The target is a DUF4157 domain-containing protein, or a domain of it, from Candidatus Woesebacteria: MSNYIKESKYEIKKSVFPLSKIFKGFVFANKIYLRPDIYNDLYKDKPKPESVGVLIHERTHLEQISSGNWLIQGLRYWIFPKVRLESELLANREQFKYLKRNKEIFDFEKRAKHLSSFPYLFCSSYQSALKELRKIWRNV

The starting design is a 70-residue minibinder: MTKEEEFKKYLKEALKELKELLDDLIEQVKKQIKKNGKLSPLEIAGAIVGAAPTTAQSAYIVLNPDEYDN

Predicted complex (target, then binder):
């Protein structure tokens, strides 16, 4: 039986505490980690658009690697705040295309708070991130 | 549960998570060595940097478990 998990080009794993408390999904070592509730939802025949949106977000990170070299991508991502912010906004753009097509909403304030906080090593100010996220949402 | 017992529980869980992530990182390192014969200096830096921020994020949550909800 096909589903988003079984048909994925990339390996998908369930995340665990502590990182599952911060992130709905993340990429590590060329693999996608999803919070268990999102993982389990994507294993179903008709997952919620929110869960698919999270998968699209994480998948976009892996598709941004031109060489397929996760070690180099990880280095650039964590060293340079500008790369980190740009990467996250590009992934949000693909996620937003899907959410908007499915008439879903998105919590821009919560996302902007995360991008301007410790988990993303303060890669943007709150107001700047909020402005960019809302602009992306309007334009998708 | 005391504050110390709670901390030990969360720390054990974080170390278990870290082991899983490091196993996956080692697998990627082995794949890269198999592909190219060795790791470049940037790839070595990437392996080190890949683990450090993730560990810091997990440590922060262990010390501040009520501060973040995803």
């Amino acid at each position: 039986m096909s589903n988003y998990i079984k048909e994925s080009k990339y390996e998908i794993k369930k995340s665990v505490f502590p990182l599952s408390k911060i992130f709905k999904g993340f990429v590590f070592a060329n693999k996608i980690y999803l919070r268990p509730d999102i993982y389990n939802d994507l294993y179903k025949d008709k997952p919620k658009p929110e869960s698919v949106g999270v998968l699209i977000h994480e998948r976009t990170h892996l598709e941004q690697i031109s060489s397929g070299n996760w070690l180099i991508q990880g280095l650039r991502y964590w060293i340079f705040p500008k790369v980190r912010l740009e990467s996250e906004l590009l992934a949000n753009r693909e996620q937003f295309k899907y959410l908007k097509r499915n008439k879903e909403i998105f919590d821009f304030e919560k996302r902007a708070k995360h991008l301007s906080s410790f988990p993303y090593l303060f890669c943007s100010s709150y107001q700047s991130a909020l402005k960019e996220l809302r602009k992306i949402w309007r334009n998708v | 549960m005391t504050k110390e017992e709670e901390f030990k529980k969360y720390l054990k869980e974080a170390l278990k998570e870290l082991k899983e992530l490091l196993d996956d990182l080692i697998e990627q390192v082995k794949k890269q060595i198999k592909k190219n014969g060795k790791l470049s200096p940037l790839e070595i830096a990437g392996a080190i940097v890949g683990a450090a921020p993730t560990t810091a994020q997990s440590a922060y949550i262990v010390l501040n478990p009520d501060e973040y909800d995803n």

The binder lays two helices across a largely hydrophobic site. On the target, this runs from a ridge at V16 to L19, over the strand residues F26, F28 and Y33, to a helix bearing W70, L71, L75 and W78, with K13 and K31 adding positive charge. All structures and outcomes here come from computation, and none from experiment. Each mutant is built on the best design so far, the template, and compared with it.

Is the A45→I/Y60→F mutant worse at binding than the template?

Prediction: No, they're comparable. Both mutations lie in the binder's second helix and keep their partners, target L75 for position 45 and target F118 for position 60. The extra bulk finds nothing new, and the tyrosine hydroxyl seems dispensable. Neither mutation is kept.

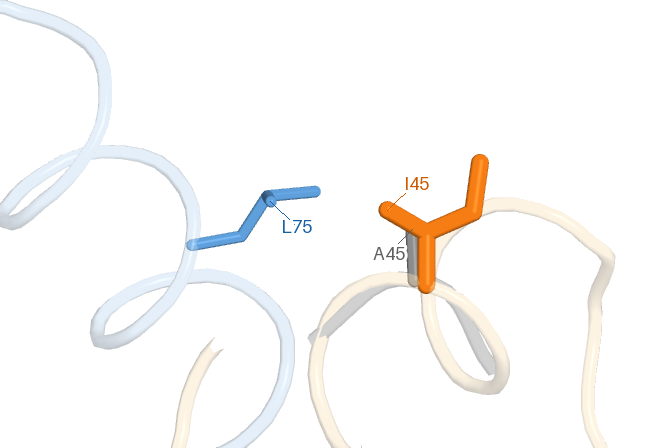
A45→I beside target L75, with the old side chain gray, the new one orange and the target blue. Only one of the repeated predictions is pictured each time, with dashes for its possible hydrogen bonds; some don't hold up in repeat predictions, and the text doesn't count them.

Would Y10→R/Q32→E/G50→Q be preferred over the template for engaging the target?

Prediction: Yes, it binds better. In the second helix, G50 only grazes target F28, whereas glutamine reaches target W70. In the first, position 32 moves from target L71 to W70 and hydrogen-bonds to it, while R10 lies against target F17 as the tyrosine did. Fuller contact with W70 may explain the gain, though no mutation is tested alone. All three enter the template.

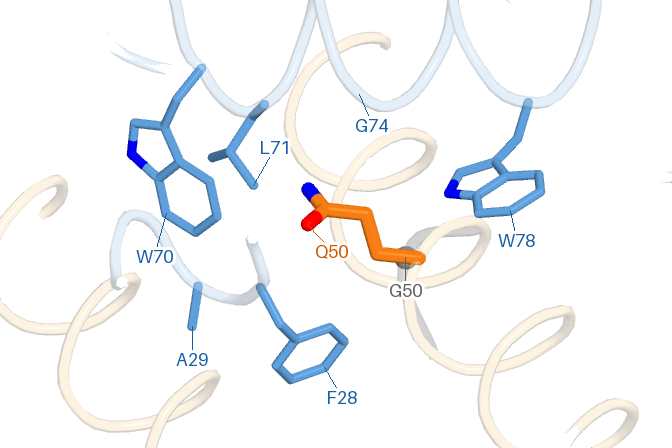
G50→Q among target F28, W70, L71, G74 and W78.

Does E27→M/V29→R/D69→E retain less affinity than the template?

Prediction: Yes, far less. The model no longer places the binder reliably, so the new contacts can't be read. Methionine cannot keep E27's salt bridge to target K31, and arginine puts a long, charged chain where V29 skims target W70. D69, in the binder's tail, had only brushed target K21. Which change does the harm is unclear.

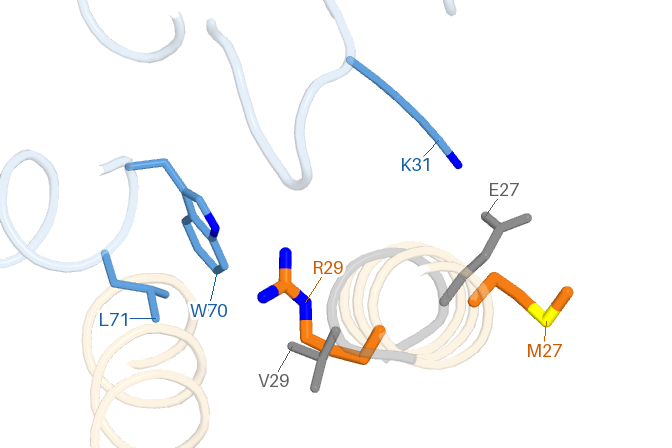
V29→R and E27→M with target K31, W70 and L71.

Is E17→W/E27→N/A56→G a weaker binder than the template?

Prediction: Yes, weaker. E17, in the first helix, lies along the target's ridge and hydrogen-bonds to the L19 backbone. Tryptophan loses that bond and spreads onto target F26 and Y33, while binder L21 loses F26, which suggests crowding. N27 gives up the salt bridge to target K31, and glycine may loosen the second helix. The template stands.

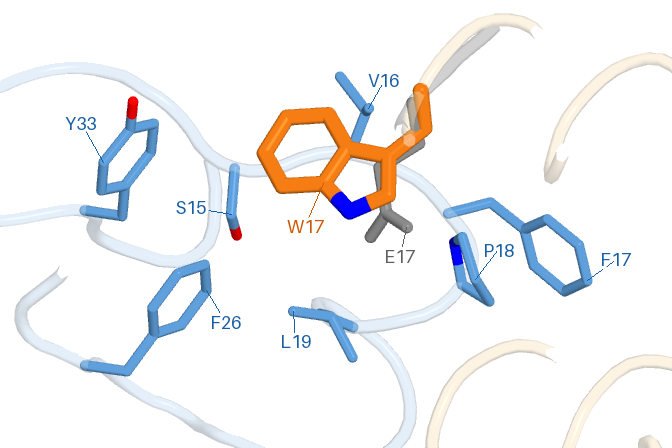
E17→W against target S15 to L19, F26 and Y33.

Would E17→Q/E27→Q be favored over the template?

Prediction: No, neither binds better. Q17 keeps the backbone hydrogen bond and most of the packing on the ridge, while Q27 hardly reaches target K31. Neither negative charge appears essential, so the lost salt bridge alone is unlikely to explain the two previous results.

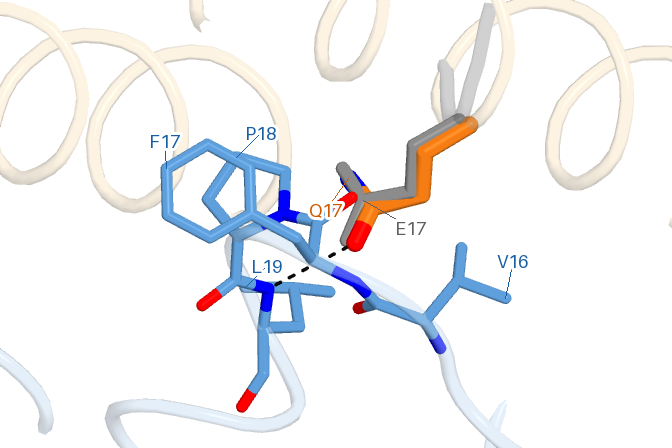
E17→Q beside target V16, F17, P18 and L19.

Does L21→E/E32→K hold less affinity than the template?

Prediction: Yes, much less. Binder L21 nestles among target F26, F28 and Y33, and glutamate keeps only F28. Binder E17 also loses its hold on target L19, and K32 trades the hydrogen bond with target W70 for contact with L71. Burying a charge among aromatic rings is the likely cost, although the lysine may share the blame.

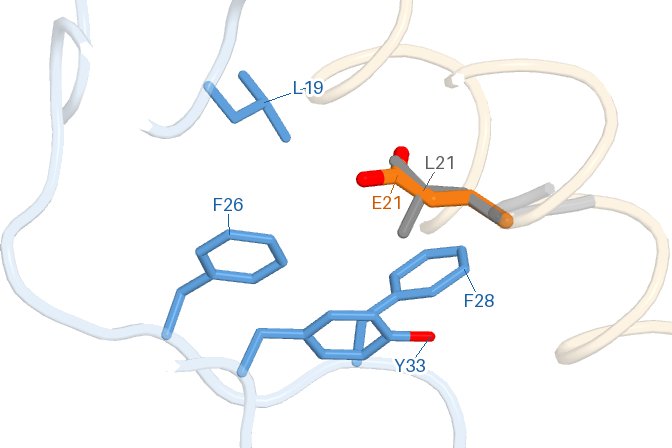
L21→E with target L19, F26, F28 and Y33.

Is E17→M worse at binding than the template?

Prediction: No, it's about level. Methionine still lies along target V16, P18 and L19, but has no hydrogen bond to the backbone. That bond seems optional when a flexible side chain covers the ridge. The template keeps E17.

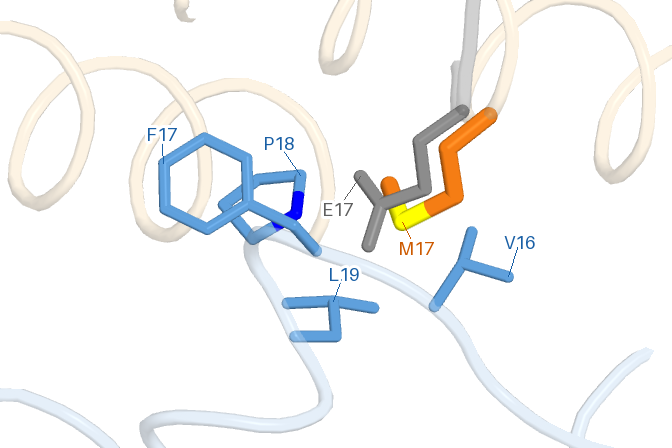
E17→M along target V16, F17, P18 and L19.

Would Q28→E/T54→M be preferred over the template?

Prediction: Yes, it binds better. In the first helix, E28 adds a hydrogen bond to target N30 and takes over a salt bridge to target K31 from binder D24. In the second, T54 touches only target F28, while the longer methionine also reaches L19 and F26. An acid suits the lysine and a greasy chain suits the aromatic patch, so either could help. Both are carried forward.

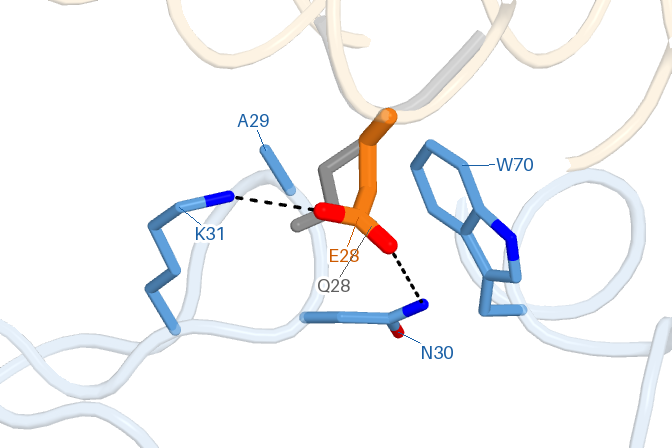
Q28→E beside target A29, N30, K31 and W70.

Does A45→I/Q50→F/S58→V retain less affinity than the template?

Prediction: Yes, far less. Q50 now rests on target G74, and phenylalanine adds F28, W70 and L71. V58 extends from target P18 to L19, and I45 stays on target L75. The added contacts don't explain the drop. Since I45 was tolerated earlier, overpacking at 50 or 58 is one possibility.

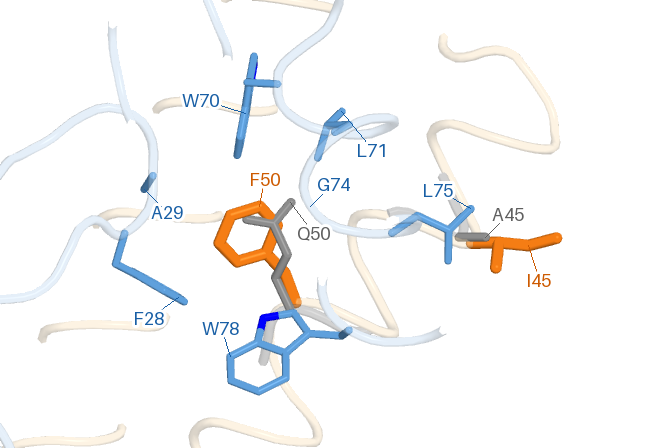
Q50→F and A45→I with target F28, W70, L71, G74, L75 and W78.

Is E13→R/E17→Y/E32→I a weaker binder than the template?

Prediction: No, they're comparable. All three sit in the first helix. R13 keeps its contact with target F17, and Y17 follows the ridge without the backbone bond or tryptophan's contact with target F26. I32 replaces the hydrogen bond to target W70 with packing on W70 and L71. These positions seem to accept varied chemistry, and the template is unchanged.

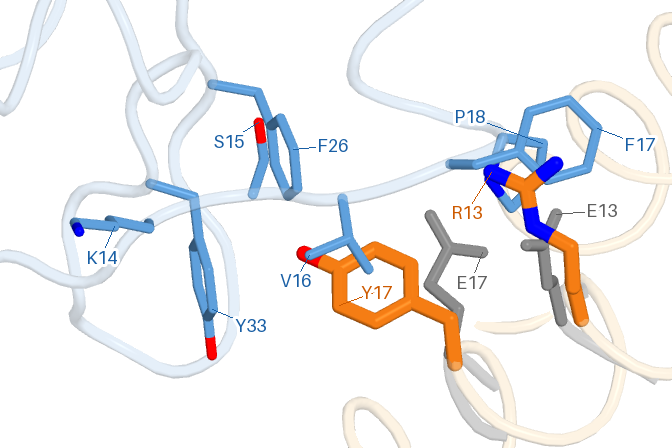
E17→Y and E13→R near target K14 to P18, F26 and Y33.

Would V62→L be favored over the template?

Prediction: No, the template binds better. V62, late in the second helix, only skims target P18, while leucine reaches F17. The contacts give no clear reason for the loss, though the longer side chain may fit poorly at this edge.

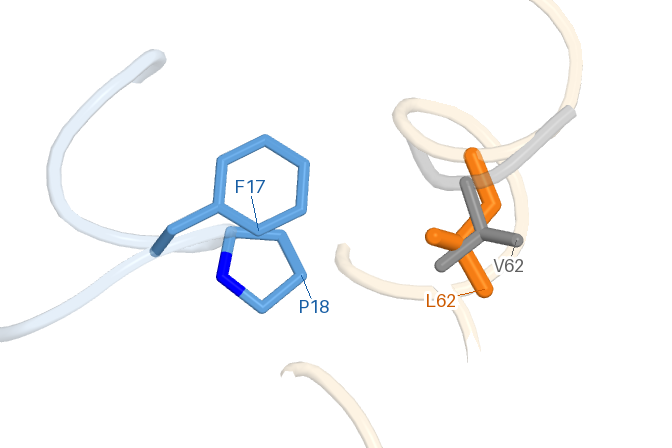
V62→L beside target F17 and P18.

Does V29→Y hold less affinity than the template?

Prediction: Yes, it holds less. V29 rests on target W70, and tyrosine adds L71. Across on the second helix, however, Q50 loses target G74 and M54 loses target F26. The large ring may be nudging that helix out of place.

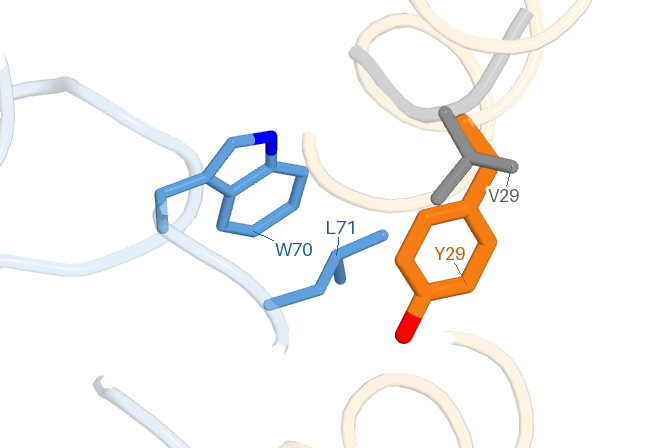
V29→Y against target W70 and L71.

Is L25→V worse at binding than the template?

Prediction: Yes, worse. From the first helix, L25 spans target F28 and W70. The shorter valine reaches only F28, and binder E32 loses its hydrogen bond to W70. Hydrophobicity alone seems insufficient here without leucine's length.

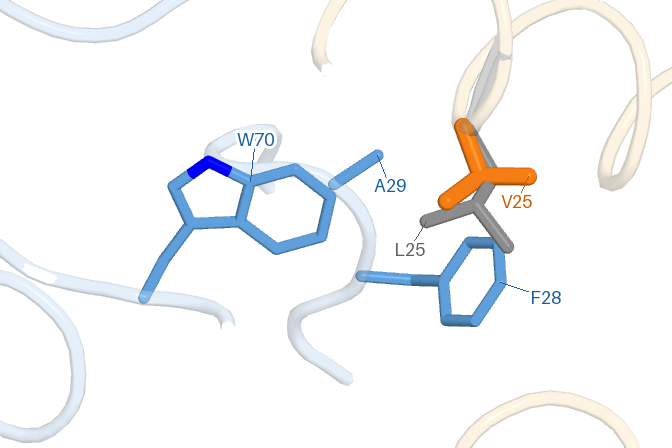
L25→V with target F28, A29 and W70.

Would R10→N/A14→V be preferred over the template?

Prediction: No, the template binds far better. These first-helix positions keep their partners, target F17 and P18 respectively, although binder E17 loses F17. That hardly accounts for so large a drop. Valine may be too bulky against the proline, or both new residues may weaken the helix, as each favors helices less than the one it replaces.

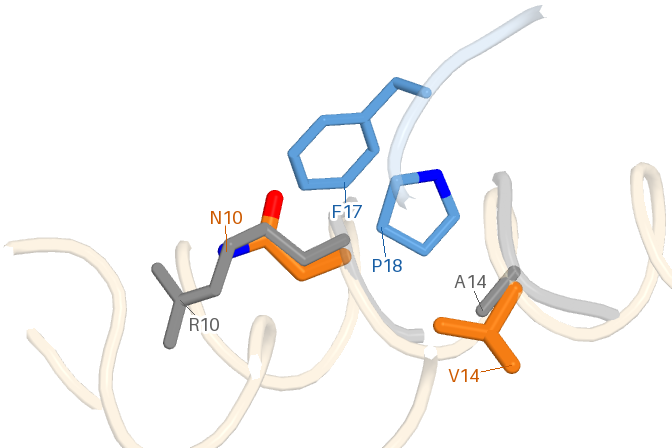
R10→N and A14→V beside target F17 and P18.

Does E28→A retain less affinity than the template?

Prediction: No, it retains about the same. Alanine still touches target A29 and W70 but gives up the hydrogen bond to N30 and the salt bridge to K31. This suggests that M54 supplied much of the earlier gain it shared with E28. The template keeps the glutamate.

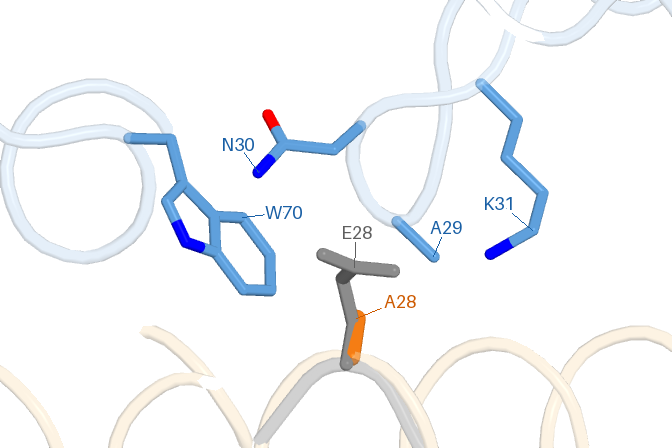
E28→A with target A29, N30, K31 and W70.

Is P53→I a weaker binder than the template?

Prediction: No, it's stronger. Proline and isoleucine both lie against target W78, but with the mutation, binder V49 also meets W78 and binder L42 reaches target I72. Isoleucine restores the backbone NH that proline lacks, so a more regular second helix may help along with the hydrophobic packing. The mutation is kept.

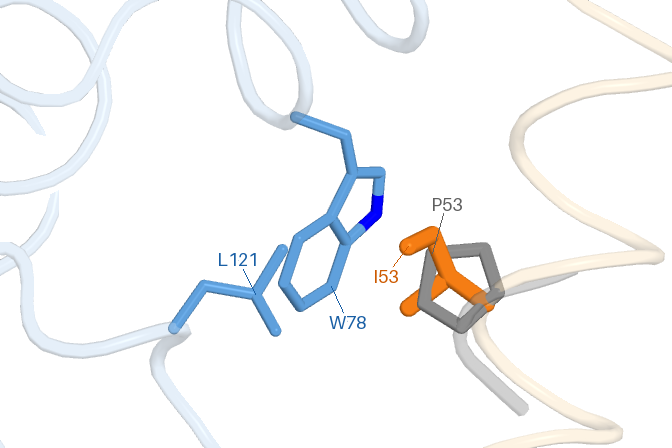
P53→I with target W78 and L121.

The best design carries Y10→R/Q28→E/Q32→E/G50→Q/P53→I/T54→M and is predicted to bind far better than the start, with a confidently modelled interface: MTKEEEFKKRLKEALKELKELLDDLIEEVKKEIKKNGKLSPLEIAGAIVQAAIMTAQSAYIVLNPDEYDN

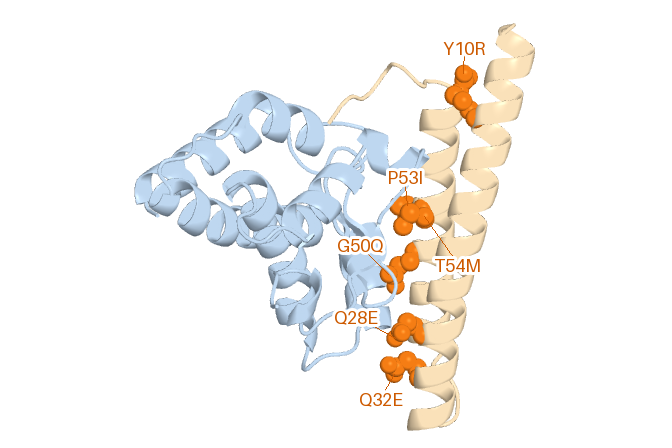
The final complex, with the target pale blue, the binder pale orange and the side chains changed from the start as orange spheres.

For this target, the predictions favor well-fitted hydrophobic side chains over the aromatic patch. On the binder, that means leucine at 21 against target F26, F28 and Y33, leucine at 25 spanning target F28 and W70, methionine at 54 reaching target L19 and F26, and isoleucine at 53 on target W78. The single mutations at 25 and 53 give the firmest evidence. Glutamine at 50 and glutamate at 32, near target W70, belong to a favored combination, as does arginine at 10.

There is more freedom at binder positions 17, 27, 28 and 32, where individual hydrogen bonds and salt bridges can go at little predicted cost. The predictions disfavor shortening L25 or enlarging V29 or V62. Less certainly, because they come with other mutations, they also argue against a charge at 21, tryptophan at 17, phenylalanine at 50, valine at 14 or 58, and asparagine at 10. Added bulk often touches more of this target without improving predicted binding.